Researcher: One arginine on a strand of the target meets the binder through both a salt bridge and backbone hydrogen bonds. The target is inositol monophosphatase from Pseudomonadota, possibly just one domain of it, and the binder is a nanobody.

Target sequence: MSTTGSQPSQSSEPTQLLHLVFGGELTSLEGITFRDLSKLDIVGIFPDYASAAMAWKAKAQQTVDSALTRYFIVHLHKLLQP

Starting nanobody: QVQLQESGGGLVQPGGSLRLSCAASGSISSFDRVGWYRQVPGKERELVATIYSGGGTYFADSARGRFTISRGNAKNTVYLQMNNLKPEDTAVYYCWSLGDPESPRPTWGQGTQVTVSS

Co-folded model of the target and the binder:
């Protein structure tokens, strides 16, 4: 669970822009309904888009043999705003 | 938003070949995947082939061994090479993509007709 709360950013510290990477097997690539929620793969939460994109690409490449498996990047930093 | 345009469909005899092209209005190099569906009237769309951002490919059983999918190097184009075509391959072929990992919605082209008949 990421830290919650509003606080002015410090000029000397990097800003955290939390990104969640997760995925699983969908019932159809035309939607976002997962076949089995207990099998979702929560890859991790990353401090910037670049690190999230690297993790996402690695998972997408590892699962090309599963046609209905898809991974997503969710911009948590945009959703966890005061 | 990126738009997709198919070309290369047509009439061909059984055993023949066609090469379908899908041109994107912008870069698709970072897309999750780009591929082809086909639809016979009265039936649901059927996934045919997919190429992933990392170069991996997927083929439906009906296409495996006869079709190949590739990406142009400097172009925003994906190709479906269809060989040893059969009457069962007659359908409207749609280019289709899953874009950035943040966007859940697929993008569809307008479709190109492929007809395989003697």
């Amino acid at each position: 669970m990421s830290t919650t709360g509003s606080q002015p950013s410090q000029s000397s510290e990097p800003t955290q822009l939390l990104h969640l990477v997760f995925g699983g097997e969908l019932t159809s690539l035309e939607g976002i309904t997962f076949r089995d929620l207990s099998k979702l793969d929560i890859v991790g939460i990353f401090p910037d888009y670049a690190s999230a994109a690297m993790a996402w690409k690695a998972k997408a490449q590892q699962t090309v043999d599963s046609a209905l498996t898809r991974y997503f990047i969710v911009h948590l930093h945009k959703l966890l705003q005061p | 938003q990126v738009q997709l345009q198919e070309s290369g469909g047509g009439l061909v005899q059984p055993g023949g070949s066609l090469r379908l092209s899908c041109a994107a209005s912008g870069s698709i190099s970072s897309f999750d995947r780009v591929g082809w569906y086909r639809q016979v009237p009265g039936k649901e769309r059927e996934l045919v082939a997919t190429i992933y951002s990392g170069g991996g490919t997927y083929f439906a059983d009906s296409a495996r061994g006869r079709f190949t999918i590739s990406r142009g190097n400097a172009k925003n184009t994906v190709y479906l090479q269809m060989n040893n075509l059969k009457p069962e391959d007659t359908a409207v072929y749609y280019c289709w993509s899953l874009g950035d990992p943040e966007s859940p919605r697929p993008t569809w082209g307008q479709g190109t007709q492929v007809t395989v008949s003697s």

How do they fit together?

Modeller: The structures, and every gain, loss or lack of change, are computed rather than measured. Numbering runs sequentially along each chain, without an antibody scheme.

That arginine is target Arg70. The binder's Asp32, in CDR1, pairs with its charge and rests against target Trp56, while neighbouring Arg33 hydrogen-bonds to the backbone of target Ala67 and Thr69. CDR3 runs along the target's strand from Arg70 to His75. In CDR2, Tyr52 and Tyr58 lie against target Val64 and Ala67 respectively. Binder Trp96 and Leu98 cover target Leu29, and binder Pro106 and Trp108 meet target Glu30.

Researcher: What does Tyr52Trp + Glu102His do?

Modeller: It is predicted to be deleterious. Glu102, in CDR3, hydrogen-bonds to target Tyr49 and His75, and histidine lacks its carboxylate. Tryptophan also enlarges the ring beside target Val64. The mutant has no reliable placement, so neither explanation can be checked, and the starting sequence remains the working design.

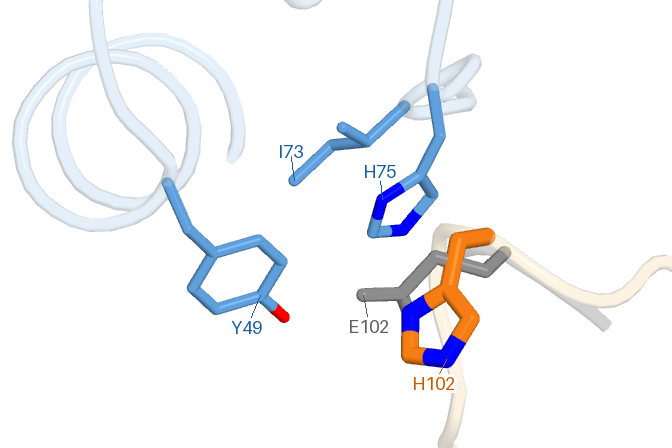
Glu102His near target Tyr49, Ile73 and His75, with the old side chain gray, the new one orange and target residues blue. These views use one predicted model apiece and draw its polar contacts as dashes; the discussion ignores those that don't recur across predictions.

Researcher: And Ser103Tyr + Pro104Ile, in CDR3?

Modeller: Predicted affinity rises, and this becomes the working design. Both positions keep their backbone hydrogen bonds to target Arg70, and Ile104 adds packing against target Gly31 and Ile32. A branched hydrocarbon plausibly suits that nonpolar patch, though the tyrosine may also contribute.

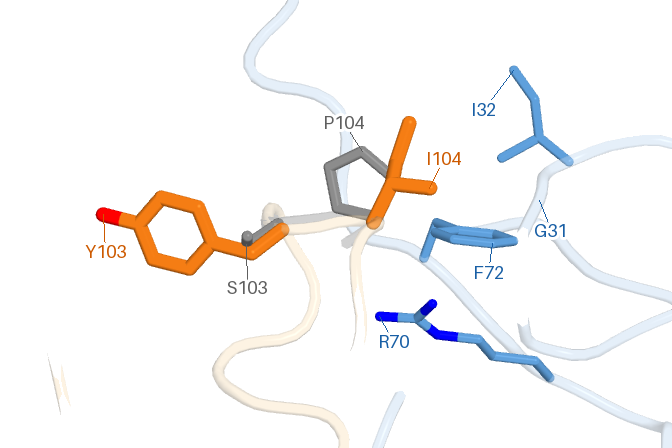
Pro104Ile and Ser103Tyr with target Gly31, Ile32, Arg70 and Phe72.

Researcher: How does Ser30Asn + Ile104Leu compare?

Modeller: The predicted effect is negative. Leu104 still touches target Ile32 but trades target Gly31 for Phe72, and binder Glu102 loses its hydrogen bond to target Tyr49. Moving the branch point may shift the loop. In CDR1, Asn30 also gives up serine's faint contact with target Trp56.

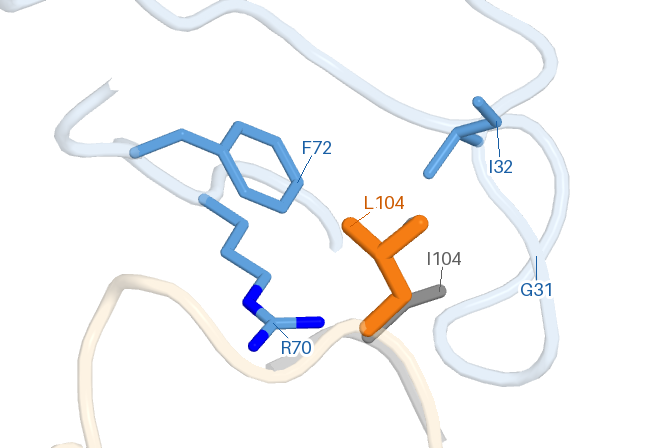
Ile104Leu with target Gly31, Ile32, Arg70 and Phe72.

Researcher: What about Phe31Leu + Tyr103Ser?

Modeller: That pair is predicted to be damaging. Binder Phe31 only grazes target Trp56, and leucine makes no lasting contact. Ser103 keeps the backbone bond to target Arg70. These small differences do little to explain the loss.

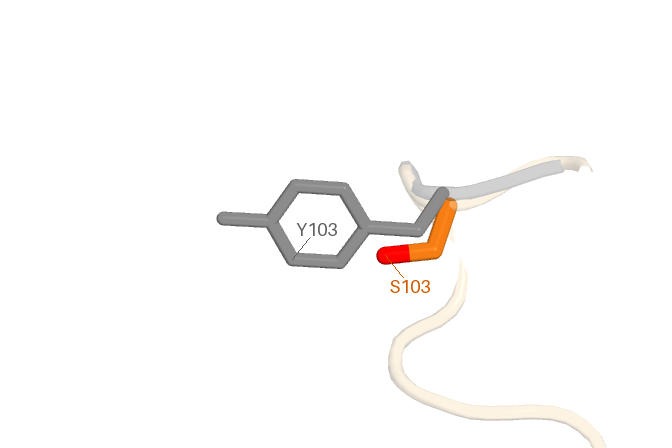
Tyr103Ser, with no target residue close enough to be drawn.

Researcher: Arg33Thr + Ser53Tyr + Pro101Leu?

Modeller: Predicted affinity falls sharply, and no dependable binding arrangement emerges. In the working design, Pro101 nestles against target Trp56, Phe72 and Ile73, with a backbone-to-backbone hydrogen bond to Ile73. Leucine lacks its rigid ring, and threonine probably cannot span Arg33's reach. Tyr53 adds bulk where serine just brushes target Trp56 and Lys57.

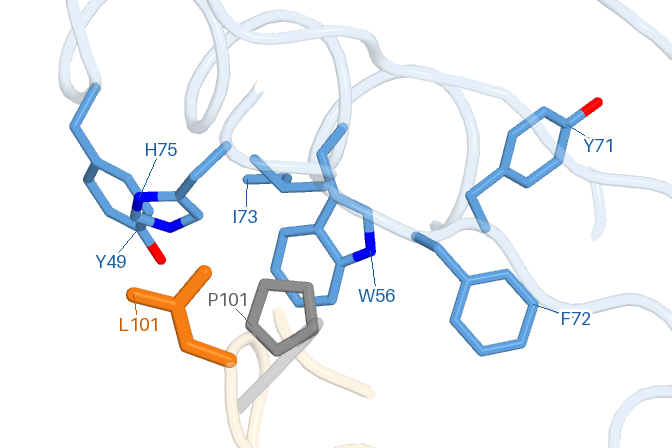
Pro101Leu laid onto the earlier design's pose, near target Trp56, Phe72 and Ile73.

Researcher: What happens with Asp32Lys + Gly56Gln?

Modeller: It is predicted to be deleterious. Lys32 still lies against target Trp56, but the charge reversal removes the salt bridge to target Arg70, a likely cost. Binder Leu98 also leaves target Leu29. Gln56, in CDR2, gains contact with target Val64, which does not rescue the mutant.

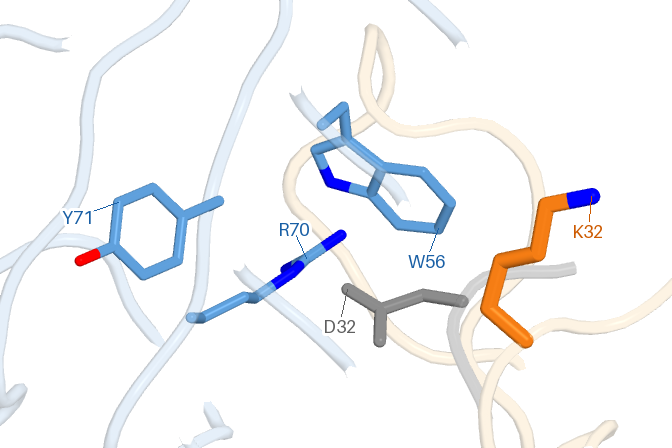
Asp32Lys with target Trp56, Arg70 and Tyr71.

Researcher: And Arg33Tyr + Tyr103Phe?

Modeller: The predicted effect is strongly negative, and the binder's placement becomes uncertain. Phenylalanine removes only a hydroxyl from a residue that bonds through its backbone. I suspect position 33 more, since tyrosine cannot reproduce arginine's hydrogen-bond donors facing target Ala67 and Thr69.

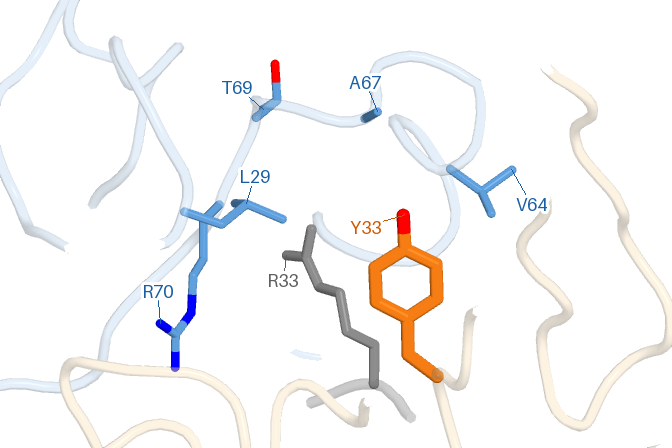
Arg33Tyr near target Ala67, Thr69 and Arg70.

Researcher: How does Arg33Leu + Tyr103Leu + Pro106Thr fare?

Modeller: It is predicted to be severely damaging, with no trustworthy complex. A leucine side chain at 33 cannot hydrogen-bond to the target backbone. The mutant also loses the ring at 103 and the proline resting on target Glu30, so the cause is not isolated.

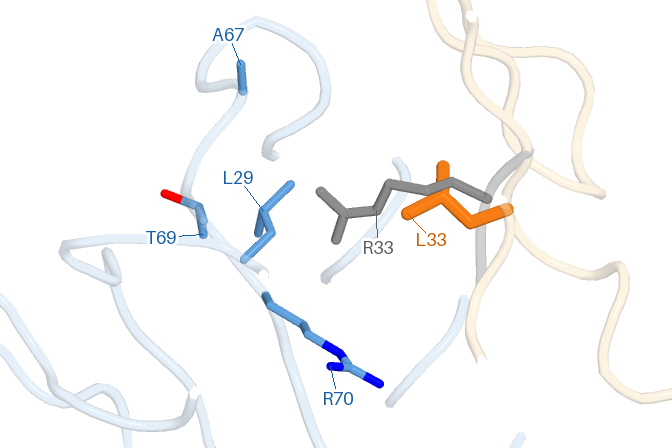
Arg33Leu laid onto the earlier design's pose, near target Ala67, Thr69 and Arg70.

Researcher: What about Asp32Leu + Arg33Trp?

Modeller: Predicted affinity falls steeply. Greasy side chains replace both the acid that pairs with target Arg70 and the arginine that grips the target backbone. No convincing placement remains, which suggests that hydrophobic bulk is a poor substitute for this polar pair.

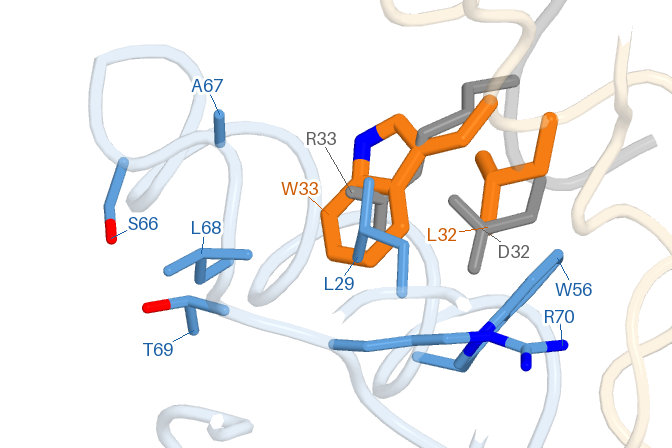
Arg33Trp and Asp32Leu near target Trp56, Ala67, Thr69 and Arg70.

Researcher: And Asp32Glu + Asp100Gly?

Modeller: This is predicted to be beneficial, and both substitutions enter the working design. The longer Glu32 preserves the salt bridge to target Arg70 and the contact with target Trp56. Asp100 hardly touches that arginine, whereas Gly100 makes a backbone hydrogen bond to it, perhaps helped by glycine's flexibility. The gain comes even though binder Arg33 now sits near the like charge of target Arg70 and binder Leu98 leaves target Leu29.

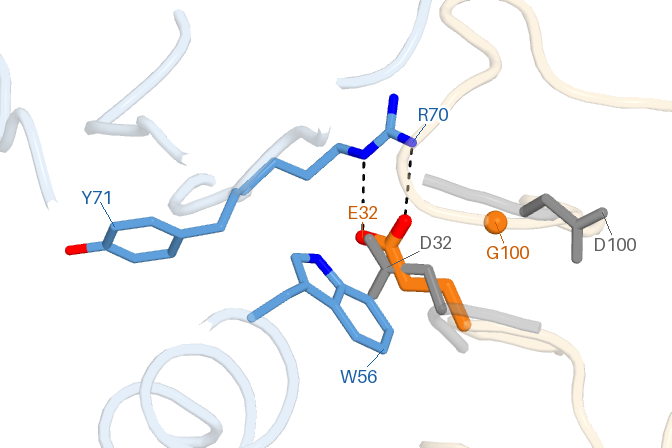
Asp32Glu and Asp100Gly with target Trp56, Arg70 and Tyr71.

Researcher: What does Pro101Met + Tyr103Val + Ile104Thr do?

Modeller: The predicted effect is heavily negative. Met101 reaches target Tyr49 but loses target Phe72 and the backbone bond to Ile73. Polar Thr104 swaps target Gly31 and Ile32 for Phe72, while Val103 keeps its backbone bond. Binder Gly100 and Glu102 lose their hydrogen bonds to target Arg70 and Tyr49 respectively, suggesting a poorly seated CDR3.

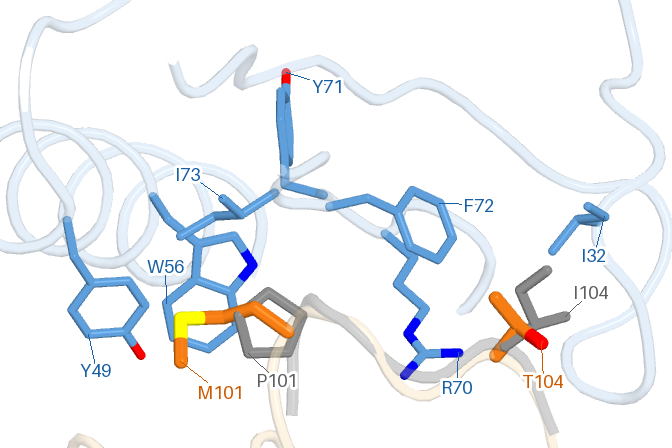
Pro101Met and Ile104Thr with target Ile32, Tyr49, Trp56, Phe72 and Ile73.

Researcher: Leu98Val + Pro101Ile + Arg105Tyr?

Modeller: It is predicted to be highly deleterious. Ile101 touches target Tyr49 and Ile73 but gives up Trp56, Phe72 and the backbone bond. The hydrogen bonds from binder Gly100 and Glu102 vanish too, so proline may be positioning its neighbours. Val98 still meets target Arg70, and position 105 remains peripheral.

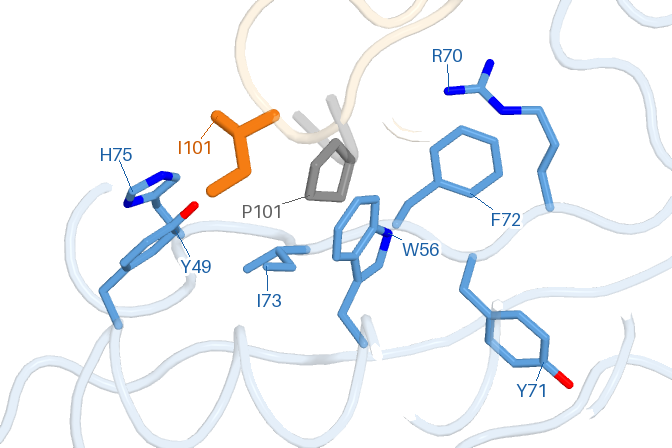
Pro101Ile among target Tyr49, Trp56, Phe72 and Ile73.

Researcher: How about Gly100Asn + Ile104Pro?

Modeller: Predicted affinity falls substantially. Asn100 loses the backbone bond to target Arg70, as does binder Tyr103. Pro104 keeps its own bond and touches target Ile32 and Phe72, but misses Gly31. The thinner hydrogen bonding along the strand is a plausible cause.

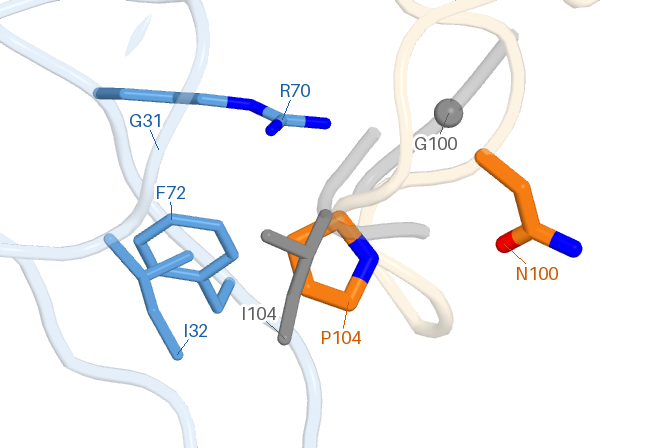
Ile104Pro and Gly100Asn with target Gly31, Ile32, Arg70 and Phe72.

Researcher: And Tyr52Gly + Leu98Glu?

Modeller: The pair is predicted to be very damaging. Glu98 gains a salt bridge and a backbone bond to target Arg70, but binder Glu32 loses its own bridge and its contact with target Trp56. The acids may compete for one partner. Gly52 also forfeits tyrosine's packing and hydrogen bond at target Val64. New contacts from binder Phe31 and Arg33 do not compensate.

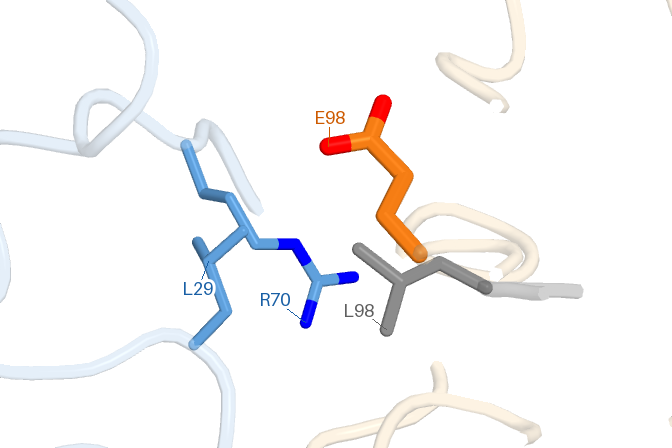
Leu98Glu with target Leu29 and Arg70.

Researcher: What about Gly100Tyr + Tyr103Arg?

Modeller: Its predicted effect is negative. Tyr100 only skims target Arg70, losing glycine's backbone bond, which may account for the decline. Arg103 keeps its backbone bond, as every side chain modelled there in a reliable complex has so far.

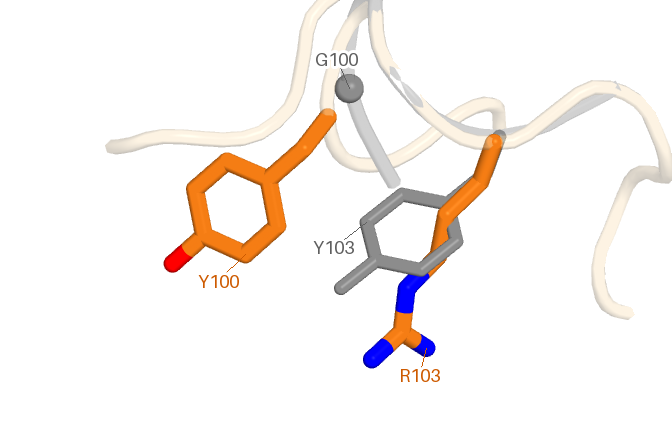
Tyr103Arg and Gly100Tyr, with no target residue near enough to be drawn.

Researcher: Glu32Trp + Pro101Ile + Glu102Leu?

Modeller: Predicted affinity falls a long way, and the complex cannot be placed with confidence. The mutant removes the acid facing target Arg70, the proline against target Trp56 and Phe72, and the acid bonding to target Tyr49 and His75. Any of these could matter.

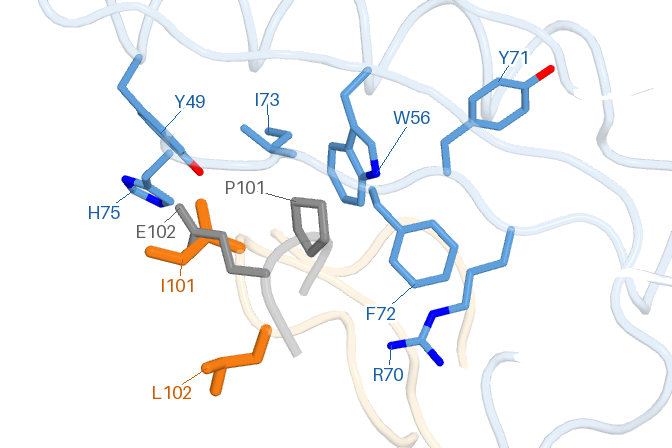
Pro101Ile and Glu102Leu near target Tyr49, Trp56, Phe72 and His75.

Researcher: How does Tyr58Arg + Trp96Gln + Pro101Ile compare?

Modeller: It is predicted to be strongly deleterious, leaving no settled binding mode. Polar side chains replace the aromatic rings covering target Ala67 and Leu29. Since Pro101Ile also appears in other poorly scoring mutants, this says little about either ring alone.

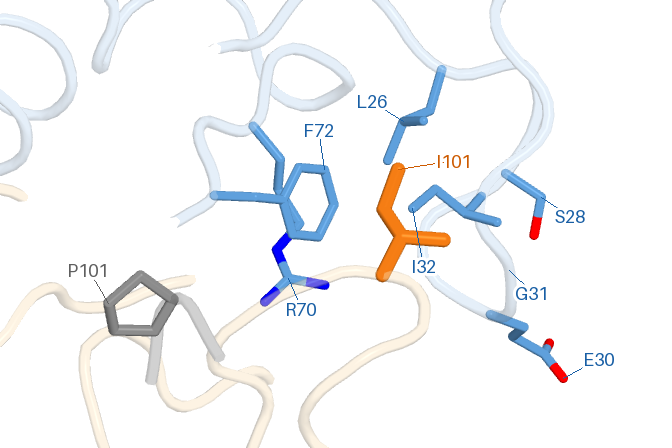
Pro101Ile laid onto the earlier design's pose, with target Glu30, Gly31, Ile32, Arg70 and Phe72.

Researcher: And Gly100Asp + Glu102Gln + Tyr103Ile?

Modeller: The predicted effect is negative. Asp100 and Ile103 both keep backbone bonds to target Arg70, so that bond does not strictly require glycine at 100. Gln102 holds on to target His75 but loses Tyr49, hinting that an amide serves this site less well than a carboxylate.

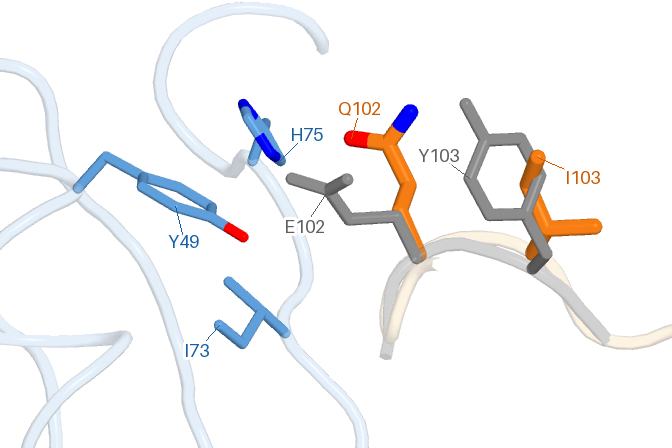
Glu102Gln and Tyr103Ile with target Tyr49, Ile73 and His75.

Researcher: What does Tyr52His + Gly56Leu + Gly99Ala do?

Modeller: It is predicted to be advantageous, and all three are kept. Leu56 adds packing against target Gln61 and Val64, where glycine has no steady contact. His52 stays against target Val64, though without tyrosine's hydrogen bond to its backbone, and Ala99 makes no persistent contact. The added nonpolar surface is the likeliest reason, but no substitution is isolated.

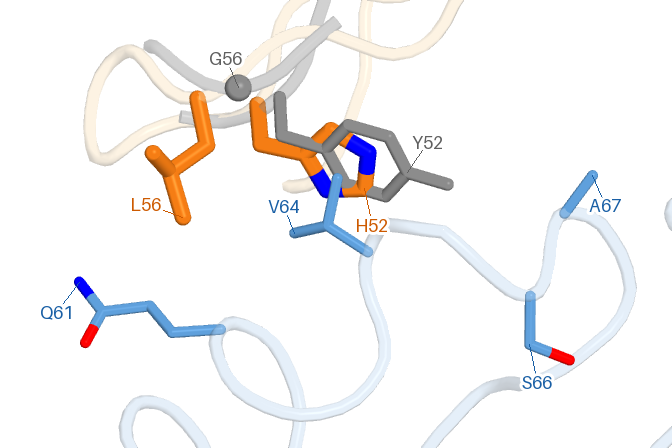
Tyr52His and Gly56Leu with target Gln61, Val64, Ser66 and Ala67.

Researcher: Which design comes out best overall?

Modeller: That last mutant, which is predicted to bind far better than the start and has a confidently modelled interface. It carries Asp32Glu + Tyr52His + Gly56Leu + Gly99Ala + Asp100Gly + Ser103Tyr + Pro104Ile.

Final sequence: QVQLQESGGGLVQPGGSLRLSCAASGSISSFERVGWYRQVPGKERELVATIHSGGLTYFADSARGRFTISRGNAKNTVYLQMNNLKPEDTAVYYCWSLAGPEYIRPTWGQGTQVTVSS

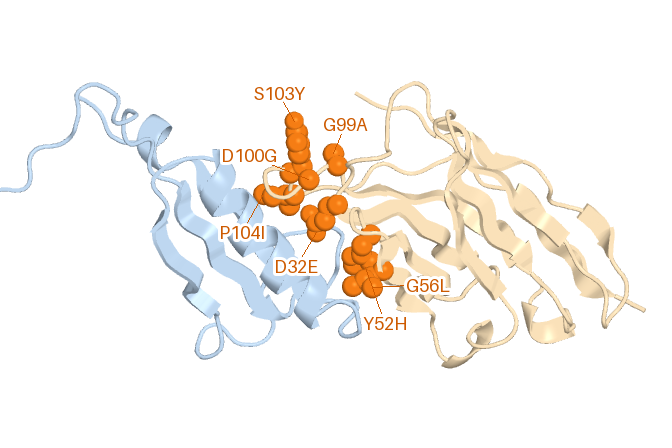
The whole final complex, with the target pale blue, the binder pale orange and side chains that differ from the start as orange spheres.

Researcher: So what does this target want from a binder?

Modeller: The predictions favor a CDR3 whose backbone bonds to the target's strand at Arg70 and Ile73. That loop does best with glycine at 100, proline at 101 against target Trp56 and Phe72, glutamate at 102 for target Tyr49 and His75, and isoleucine at 104 against target Gly31 and Ile32. Tyrosine is retained at 103, although the contact there is through its backbone.

In CDR1, they favor an acid at 32 for target Arg70 and arginine at 33 for the backbone of target Ala67 and Thr69. In CDR2, they favor a ring at 52 and leucine at 56 around target Val64.

They disfavor replacing binder Arg33, Pro101 or Glu102, putting a positive or greasy side chain at 32, and pairing an acid at 98 with glycine at 52. Because every mutant combines substitutions, the preference at each position remains an inference.